# Designing a minibinder for Cas4

The target is the CRISPR-associated exonuclease Cas4 from Thermoactinomyces.

Target sequence: MYSDATGAGKVLVNKKWGIRGKPDEIWKMKDGTYFVVEYKSGMLKRTHPYDGDRLQLAAYFLLVEETYQAKKIRGEIRYQNRVCKVEWTPQLKEQLLTVIQQMREVEQTNETRVNIYMPKCRQCEFYKVSCTKV

Starting binder sequence: PLNFKIVKFESEEEQEKLAKKIEKKTGRKVKAILRKDEDGNVFVFVYDLDEGIFDFSPLFFRP

The two are predicted to dock like this:
Amino acid sequence: MYSDATGAGKVLVNKKWGIRGKPDEIWKMKDGTYFVVEYKSGMLKRTHPYDGDRLQLAAYFLLVEETYQAKKIRGEIRYQNRVCKVEWTPQLKEQLLTVIQQMREVEQTNETRVNIYMPKCRQCEFYKVSCTKV
Amino acid sequence: PLNFKIVKFESEEEQEKLAKKIEKKTGRKVKAILRKDEDGNVFVFVYDLDEGIFDFSPLFFRP
Repeated sequence: MYSDATGAGKVLVNKKWGIRGKPDEIWKMKDGTYFVVEYKSGMLKRTHPYDGDRLQLAAYFLLVEETYQAKKIRGEIRYQNRVCKVEWTPQLKEQLLTVIQQMREVEQTNETRVNIYMPKCRQCEFYKVSCTKV
Repeated sequence: PLNFKIVKFESEEEQEKLAKKIEKKTGRKVKAILRKDEDGNVFVFVYDLDEGIFDFSPLFFRP
């Protein structure tokens, strides 16, 4: 159950992590959970959300966590055909921070790196993620 | 975990064209950074040149 919208279209910035984002919706639920919603105009053509969309939502979770000192955060990616529920976990946070660090390294070195992959665990990758038809 | 490859623009003109499109929408001078996932989807990460921070608003780019 939603209790409040904190701001559709609100820009959040965090200088510690060097990131900015504009979540489509942020809700504070009655149990204190923050709930972030991101709408996508396209269709989801696979079982799980696209990696970039999941990373975008993770960045929004980090922004919400730092801005509101939120203890519990979850959210949704709403495609035209599917709604994917995502929870803010330590595993997702580690993935996000690794990507941010890799982007900083590329900016600092001017090197083009090919085949740079994070270590991954497929079971961990989709932990607390589920998609259902609309 | 997410897997991305660094993908180069074919030219600086292509990168600048995308960066200007983003600037028109956001009012900020940016650098566009391409990444490709395991399925071949290209994502655009945005670096704000004035503030030195990454902007996650426009992450997915379709051809």

All structures and binding outcomes described here are computed predictions, not measurements.

## Trial 1: Arg35Tyr

What happens when an aromatic ring replaces a charge on the binder's first strand?

Prediction: Arg35Tyr leaves binding about the same. Arginine only grazes target Val106, and tyrosine only grazes target Gly52 and Leu55. The starting design remains the parent sequence, on which each trial builds.

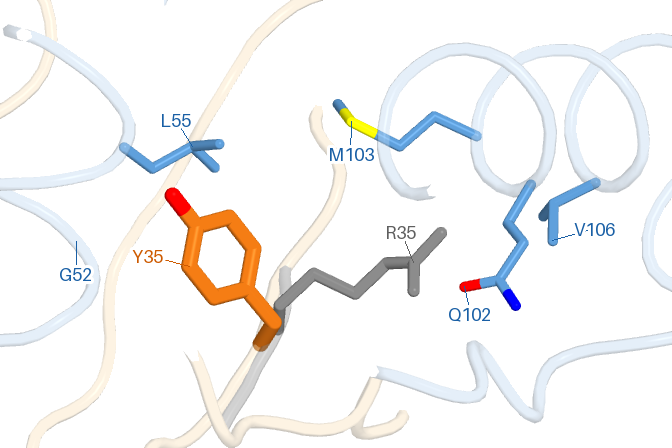
Arg35Tyr near Gly52, Leu55 and Val106, with the old side chain gray, the new one orange and target residues blue. The close-ups each come from a single predicted structure, whose polar contacts are dashed; the text counts only contacts that most of the models share.

## Trial 2: Phe4Leu

How does leucine compare with phenylalanine in the binder's N-terminal loop?

Prediction: The calculation has no real preference. Phe4 rests against target Asp51 and Leu55, whereas leucine meets target Ile116 and forms a backbone hydrogen bond with it. The exchange appears even, and Phe4 stays.

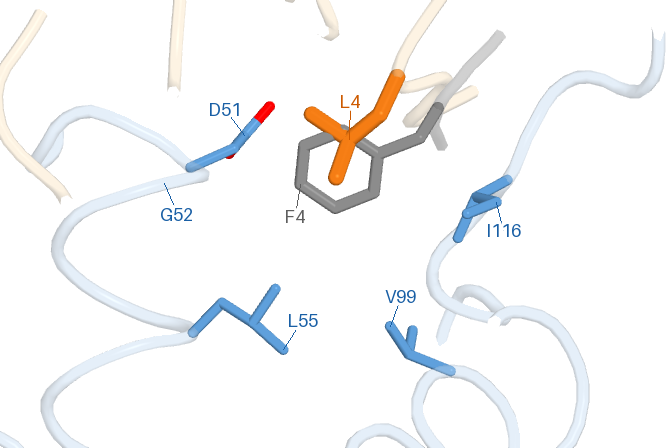
Phe4Leu with target Asp51, Leu55 and Ile116.

## Trial 3: Arg35Leu

What does an aliphatic side chain do at binder position 35?

Prediction: Arg35Leu is neither favored nor disfavored, and is set aside. Leucine trades arginine's glancing contact with target Val106 for equally light ones with target Leu55, Val99 and Met103. These are suitably hydrophobic partners, but it hardly reaches them.

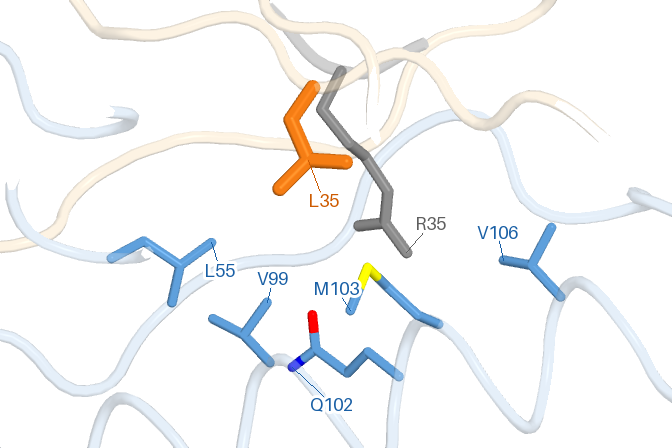
Arg35Leu with target Leu55, Val99, Met103 and Val106.

## Trial 4: Arg35Gln

And what about a neutral, polar side chain there?

Prediction: Binding is essentially unchanged, so the parent sequence stands. Glutamine settles against target Ile116, while binder Lys31 loses its salt bridge to target Glu107. Such tolerance of different chemistries suggests that position 35 contributes little in this pose.

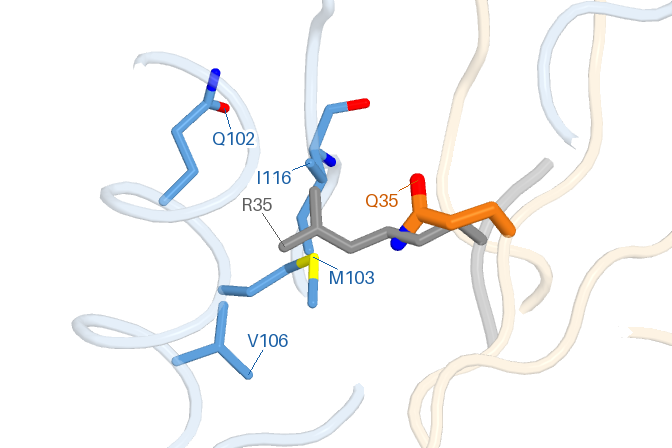
Arg35Gln with target Val106 and Ile116.

## Trial 5: Phe43His

Can histidine stand in for phenylalanine on the binder's second strand?

Prediction: Phe43His is predicted to diminish binding and is dropped. Phenylalanine covers target Tyr50, Asp51 and Gly52, but histidine reaches only Gly52. Binder Ser57 also loses its hydrogen bond to the backbone of target Lys22. The smaller, more polar ring probably covers this surface less well.

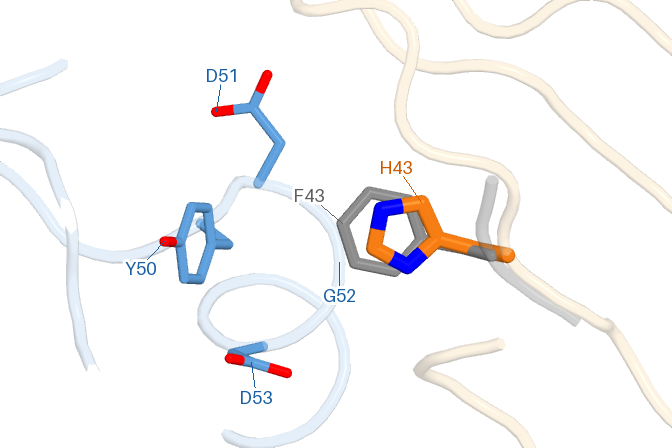
Phe43His with target Tyr50, Asp51 and Gly52.

## Trial 6: Lys31Trp

What follows from putting tryptophan opposite an acidic target residue?

Prediction: The calculation disfavors Lys31Trp, so lysine stays. On the binder's first strand, Lys31 lies against target Glu107 and forms a salt bridge with it. Tryptophan keeps the contact but cannot pair with the charge. That may contribute, although the bridge also disappears in trial 4 without a net cost.

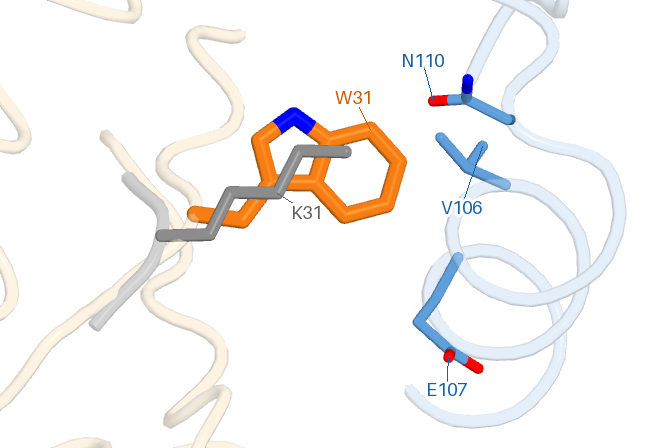
Lys31Trp with target Val106, Glu107 and Asn110.

## Trial 7: Tyr47Arg

How does a positive charge on the binder's second strand suit target Glu107?

Prediction: Tyr47Arg is disfavored and discarded. Arginine touches Glu107, as tyrosine does, and adds a salt bridge, but binder Lys31 loses its own. The bridge thus changes hands, and the contacts do not fully explain the decline.

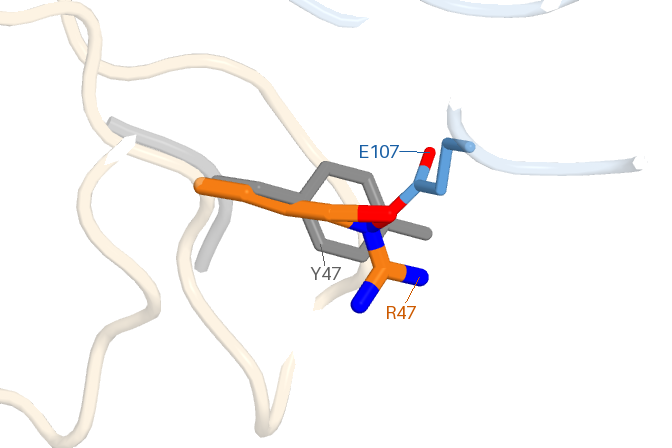
Tyr47Arg beside target Glu107.

## Trial 8: Phe4Pro

What does proline's rigid ring do in the binder's N-terminal loop?

Prediction: Phe4Pro is predicted to boost binding and enters the parent sequence. Proline keeps the contact with target Leu55 and gives up Asp51. Binder Ile33 now meets target Met103, while binder Arg35 reaches target Val99 and hydrogen-bonds to Gln102. A compact, stiffer loop may let the first strand sit closer to this target helix.

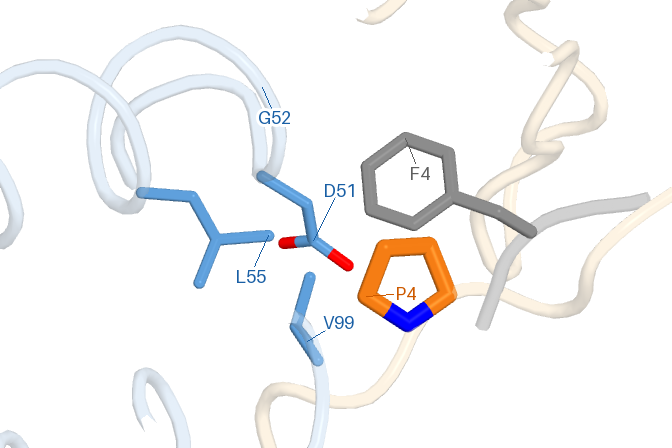
Phe4Pro with target Asp51, Leu55 and Val99.

## Trial 9: Asp39Asn/Phe54Leu

What comes of neutralizing a binder loop charge while shrinking a third-strand side chain?

Prediction: Together these changes diminish binding, and neither is kept. Asn39 lacks aspartate's salt bridge to target Arg46. Leu54 preserves the backbone hydrogen bonds to target Gly18 and Arg20 and the packing against Ile100 and Met103, but no longer reaches Arg104. The pose moves, and either loss could be responsible.

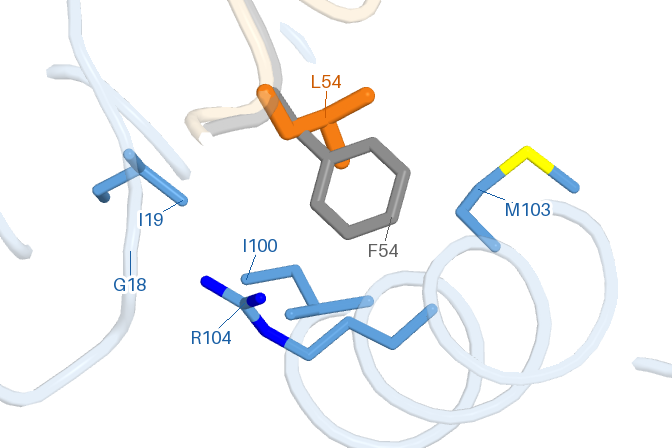
Phe54Leu with target Gly18, Ile100, Met103 and Arg104.

## Trial 10: Pro1Ser/Ile53Asn/Arg62Leu

How does the binder respond to changes at both ends and on its third strand?

Prediction: The calculation favors the combination, which becomes the parent sequence. Ser1 touches target Cys124, where proline has no lasting partner. Asn53 lies along target Gly18, Ile19 and Arg20, as isoleucine does. Leu62 surrenders arginine's salt bridge to target Asp53, and binder Glu51 replaces binder Asp48 in pairing with target Arg20. No single change can be credited.

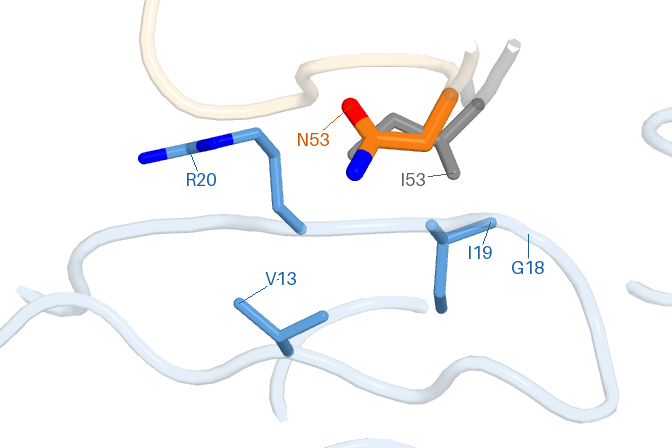
Ile53Asn with target Gly18, Ile19 and Arg20.

## Trial 11: Ser57Asn

What if an amide replaces the hydroxyl in the loop after the binder's third strand?

Prediction: Ser57Asn is predicted to diminish binding sharply and is rejected. Serine hydrogen-bonds to the backbone of target Lys22, and its own backbone bonds to target Gln56. Asparagine makes neither bond, merely brushing these residues and target Tyr60. The binder shifts, and its Leu2 leaves target Asp51, Arg54 and Leu55. The site probably needs serine's short reach.

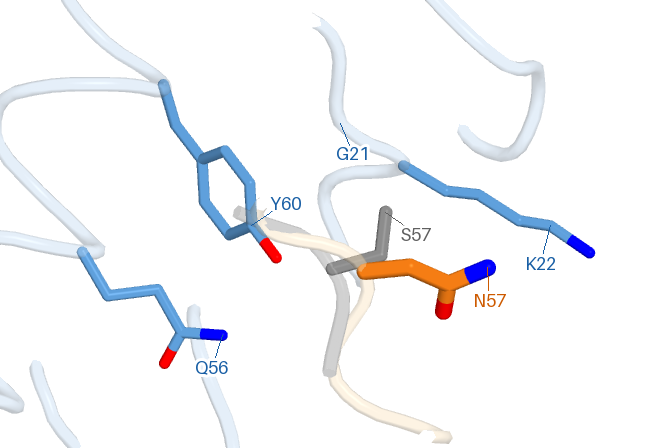
Ser57Asn with target Lys22, Gln56 and Tyr60.

## Trial 12: Arg35Leu/Phe45Val

What do smaller aliphatic side chains on the binder's first and second strands do together?

Prediction: The pair is predicted to boost binding and is carried forward. Leu35 loses arginine's hydrogen bond to target Gln102 and skims Val99 and Met103. Val45 retains phenylalanine's contact with target Met103 but not Leu55. In the shifted pose, binder Leu2 reaches target Leu92 and Gln95, and binder Pro4 meets target Val99. Less bulk may permit this reseating. Arg35Leu alone is neutral in trial 3, but the different parent sequence prevents crediting Val45 alone.

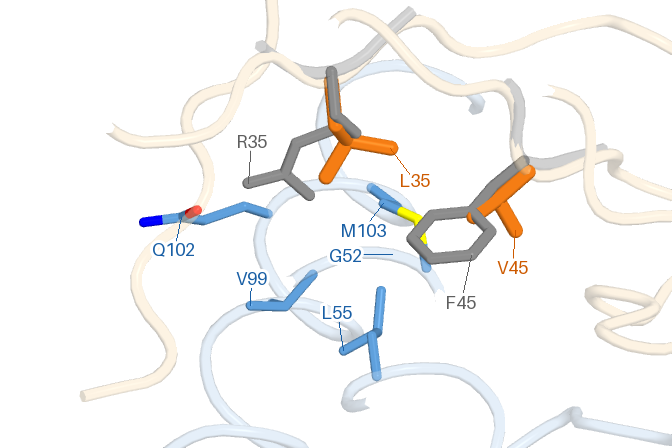
Arg35Leu/Phe45Val with target Leu55, Val99, Gln102 and Met103.

## Trial 13: Ile33Phe/Ser57His

How does the interface take rings at binder positions 33 and 57?

Prediction: The calculation strongly disfavors this pair, and both are dropped. On the first strand, Phe33 contacts target Val106 and Glu107 instead of isoleucine's partner, Met103. His57 loses serine's hydrogen bonds to target Lys22 and Gln56, and binder Leu59 comes away as the pose moves. The echo of trial 11 points toward position 57, though Phe33 may contribute.

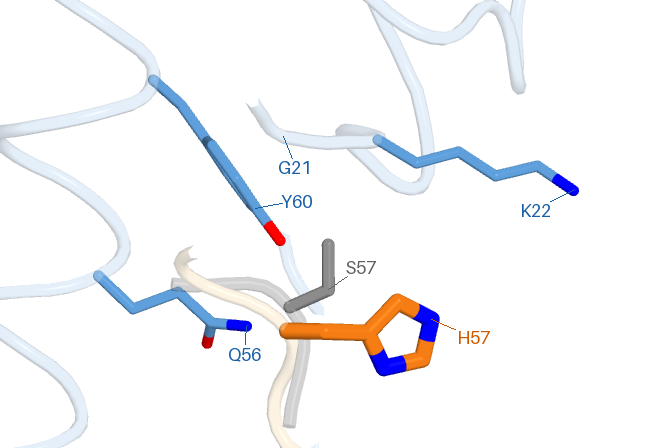
Ser57His with target Lys22, Gln56 and Tyr60.

## Trial 14: Lys5Ile

What is the effect of making a binder loop residue with no steady target contact hydrophobic?

Prediction: Lys5Ile greatly diminishes binding, so lysine is retained. Isoleucine makes only a faint contact with target Ile116, while the pose changes and binder Leu2 loses target Asp51, Arg54 and Leu55. The branched side chain may reshape the N-terminal loop, displacing a useful neighbor.

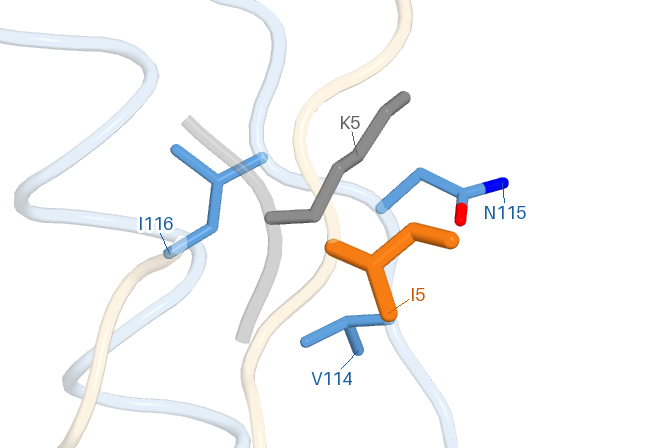
Lys5Ile near target Val114, Asn115 and Ile116, with the old binder laid onto the new pose.

## Trial 15: Phe61Tyr

What difference does a hydroxyl make in the binder's C-terminal loop?

Prediction: Phe61Tyr is favored by the calculation and joins the parent sequence. The ring still lies against target Tyr50 and Gly52, though no longer Asp53, and tyrosine adds hydrogen bonds to the backbone of target Asp51 and Gly52. Satisfying these polar groups while keeping aromatic packing plausibly explains the gain.

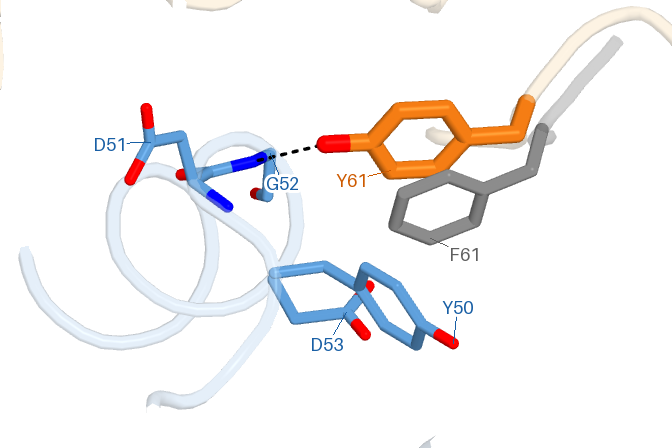
Phe61Tyr with target Tyr50, Asp51, Gly52 and Asp53.

## Trial 16: Ser1Lys/Phe9Tyr

How do a charge at binder position 1 and a hydroxyl at position 9 fare?

Prediction: These loop changes are predicted to diminish binding and are not adopted. Like serine, Lys1 grazes target Arg54 and Gln95, and it also brushes Asp51. Neither ring at position 9 holds a target contact. The pose shifts, but the contacts offer no clear cause.

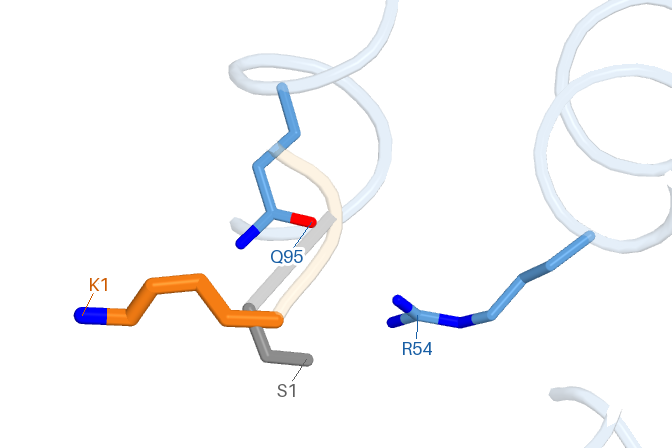
Ser1Lys with target Arg54 and Gln95.

## Trial 17: Glu10Lys

What does reversing the charge at binder loop position 10 do?

Prediction: Glu10Lys makes no appreciable difference. Neither side chain has a stable target partner, and glutamate stays.

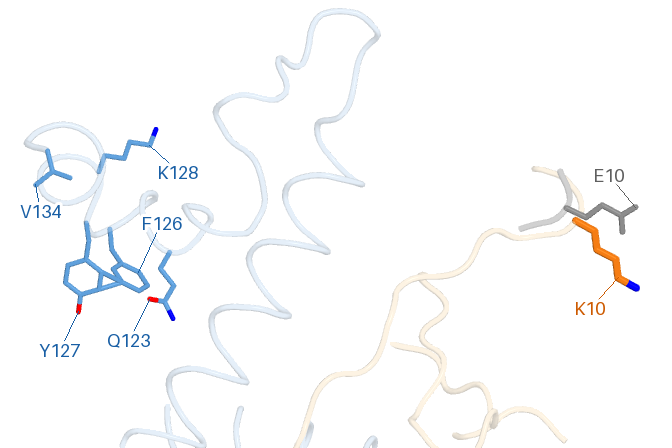
Glu10Lys with target Gln123, Phe126, Tyr127 and Lys128.

## Trial 18: Glu10Asn

And what about removing that charge?

Prediction: The calculation is indifferent to Glu10Asn, which is not kept. Asparagine also stays clear of the target, suggesting that charge here matters little.

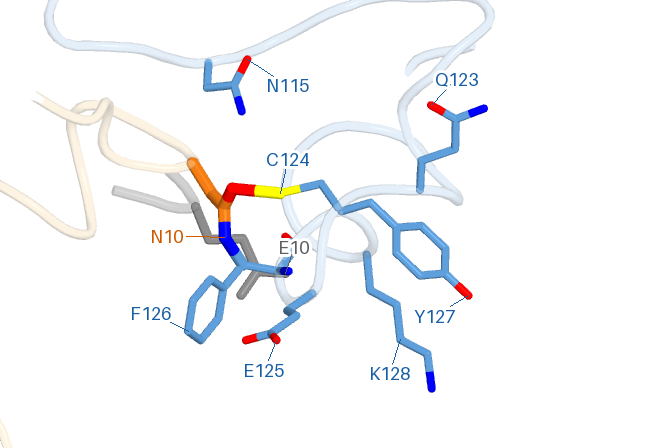
Glu10Asn with target Gln123, Glu125, Phe126 and Lys128.

## Trial 19: Tyr47Glu

What happens when binder position 47 presents a negative charge to target Glu107?

Prediction: Binding holds roughly level, and the parent sequence stands. Glutamate keeps tyrosine's contact with Glu107 despite their like charges. The pose adjusts, with binder Phe54 gaining target Ile100 and binder Phe56 losing target Met103. Since arginine is disfavored here in an earlier parent sequence, simple charge matching does not explain this position.

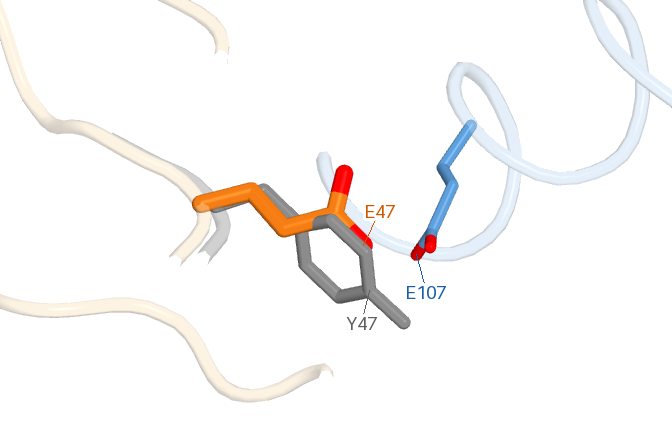
Tyr47Glu beside target Glu107.

## The final design

The best design comes from trial 15 and carries Pro1Ser/Phe4Pro/Arg35Leu/Phe45Val/Ile53Asn/Phe61Tyr/Arg62Leu. It is strongly favored over the start by the calculation, and its interface is predicted with confidence.

Final binder sequence: SLNPKIVKFESEEEQEKLAKKIEKKTGRKVKAILLKDEDGNVFVVVYDLDEGNFDFSPLFYLP

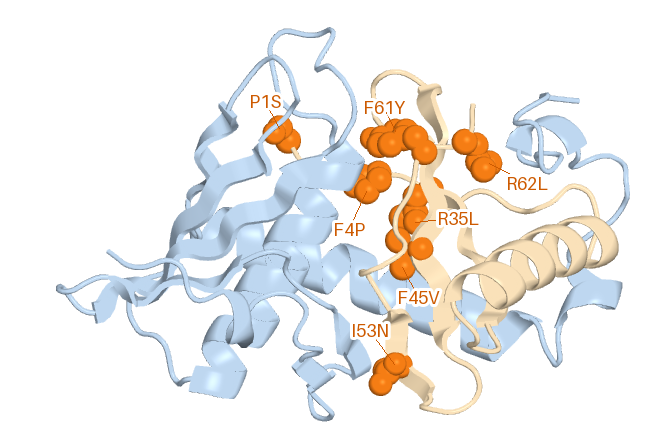
The final complex, with the target pale blue, the binder pale orange and side chains that differ from the start as orange spheres.

## What this target wants from a binder

The predictions favor a binder strand paired with the target's backbone at Gly18 and Arg20. Binder Phe54 and Phe56 make those hydrogen bonds and lay their rings on the target's helices, including Met103, while binder Asp55 pairs with target Arg20. Binder position 57 appears to need serine's small hydroxyl for the backbone of target Lys22.

Around target Tyr50 to Gly52, the calculation prefers aromatic rings: binder Phe43 for packing, and binder Tyr61 for packing plus hydrogen bonds. The target's hydrophobic patch of Leu55, Val99, Met103 and Val106 suits nonpolar side chains of modest size, such as binder Leu2, Pro4, Ile6, Ile33 and Val45. Binder Asp39 supplies an acidic partner for target Arg46, although its contribution is never isolated.

Above all, the predictions argue against enlarging binder Ser57 or putting isoleucine at position 5, and also against His43, Trp31 and Arg47. Binder position 10 is tolerant, and a new salt bridge is no guarantee of better predicted binding.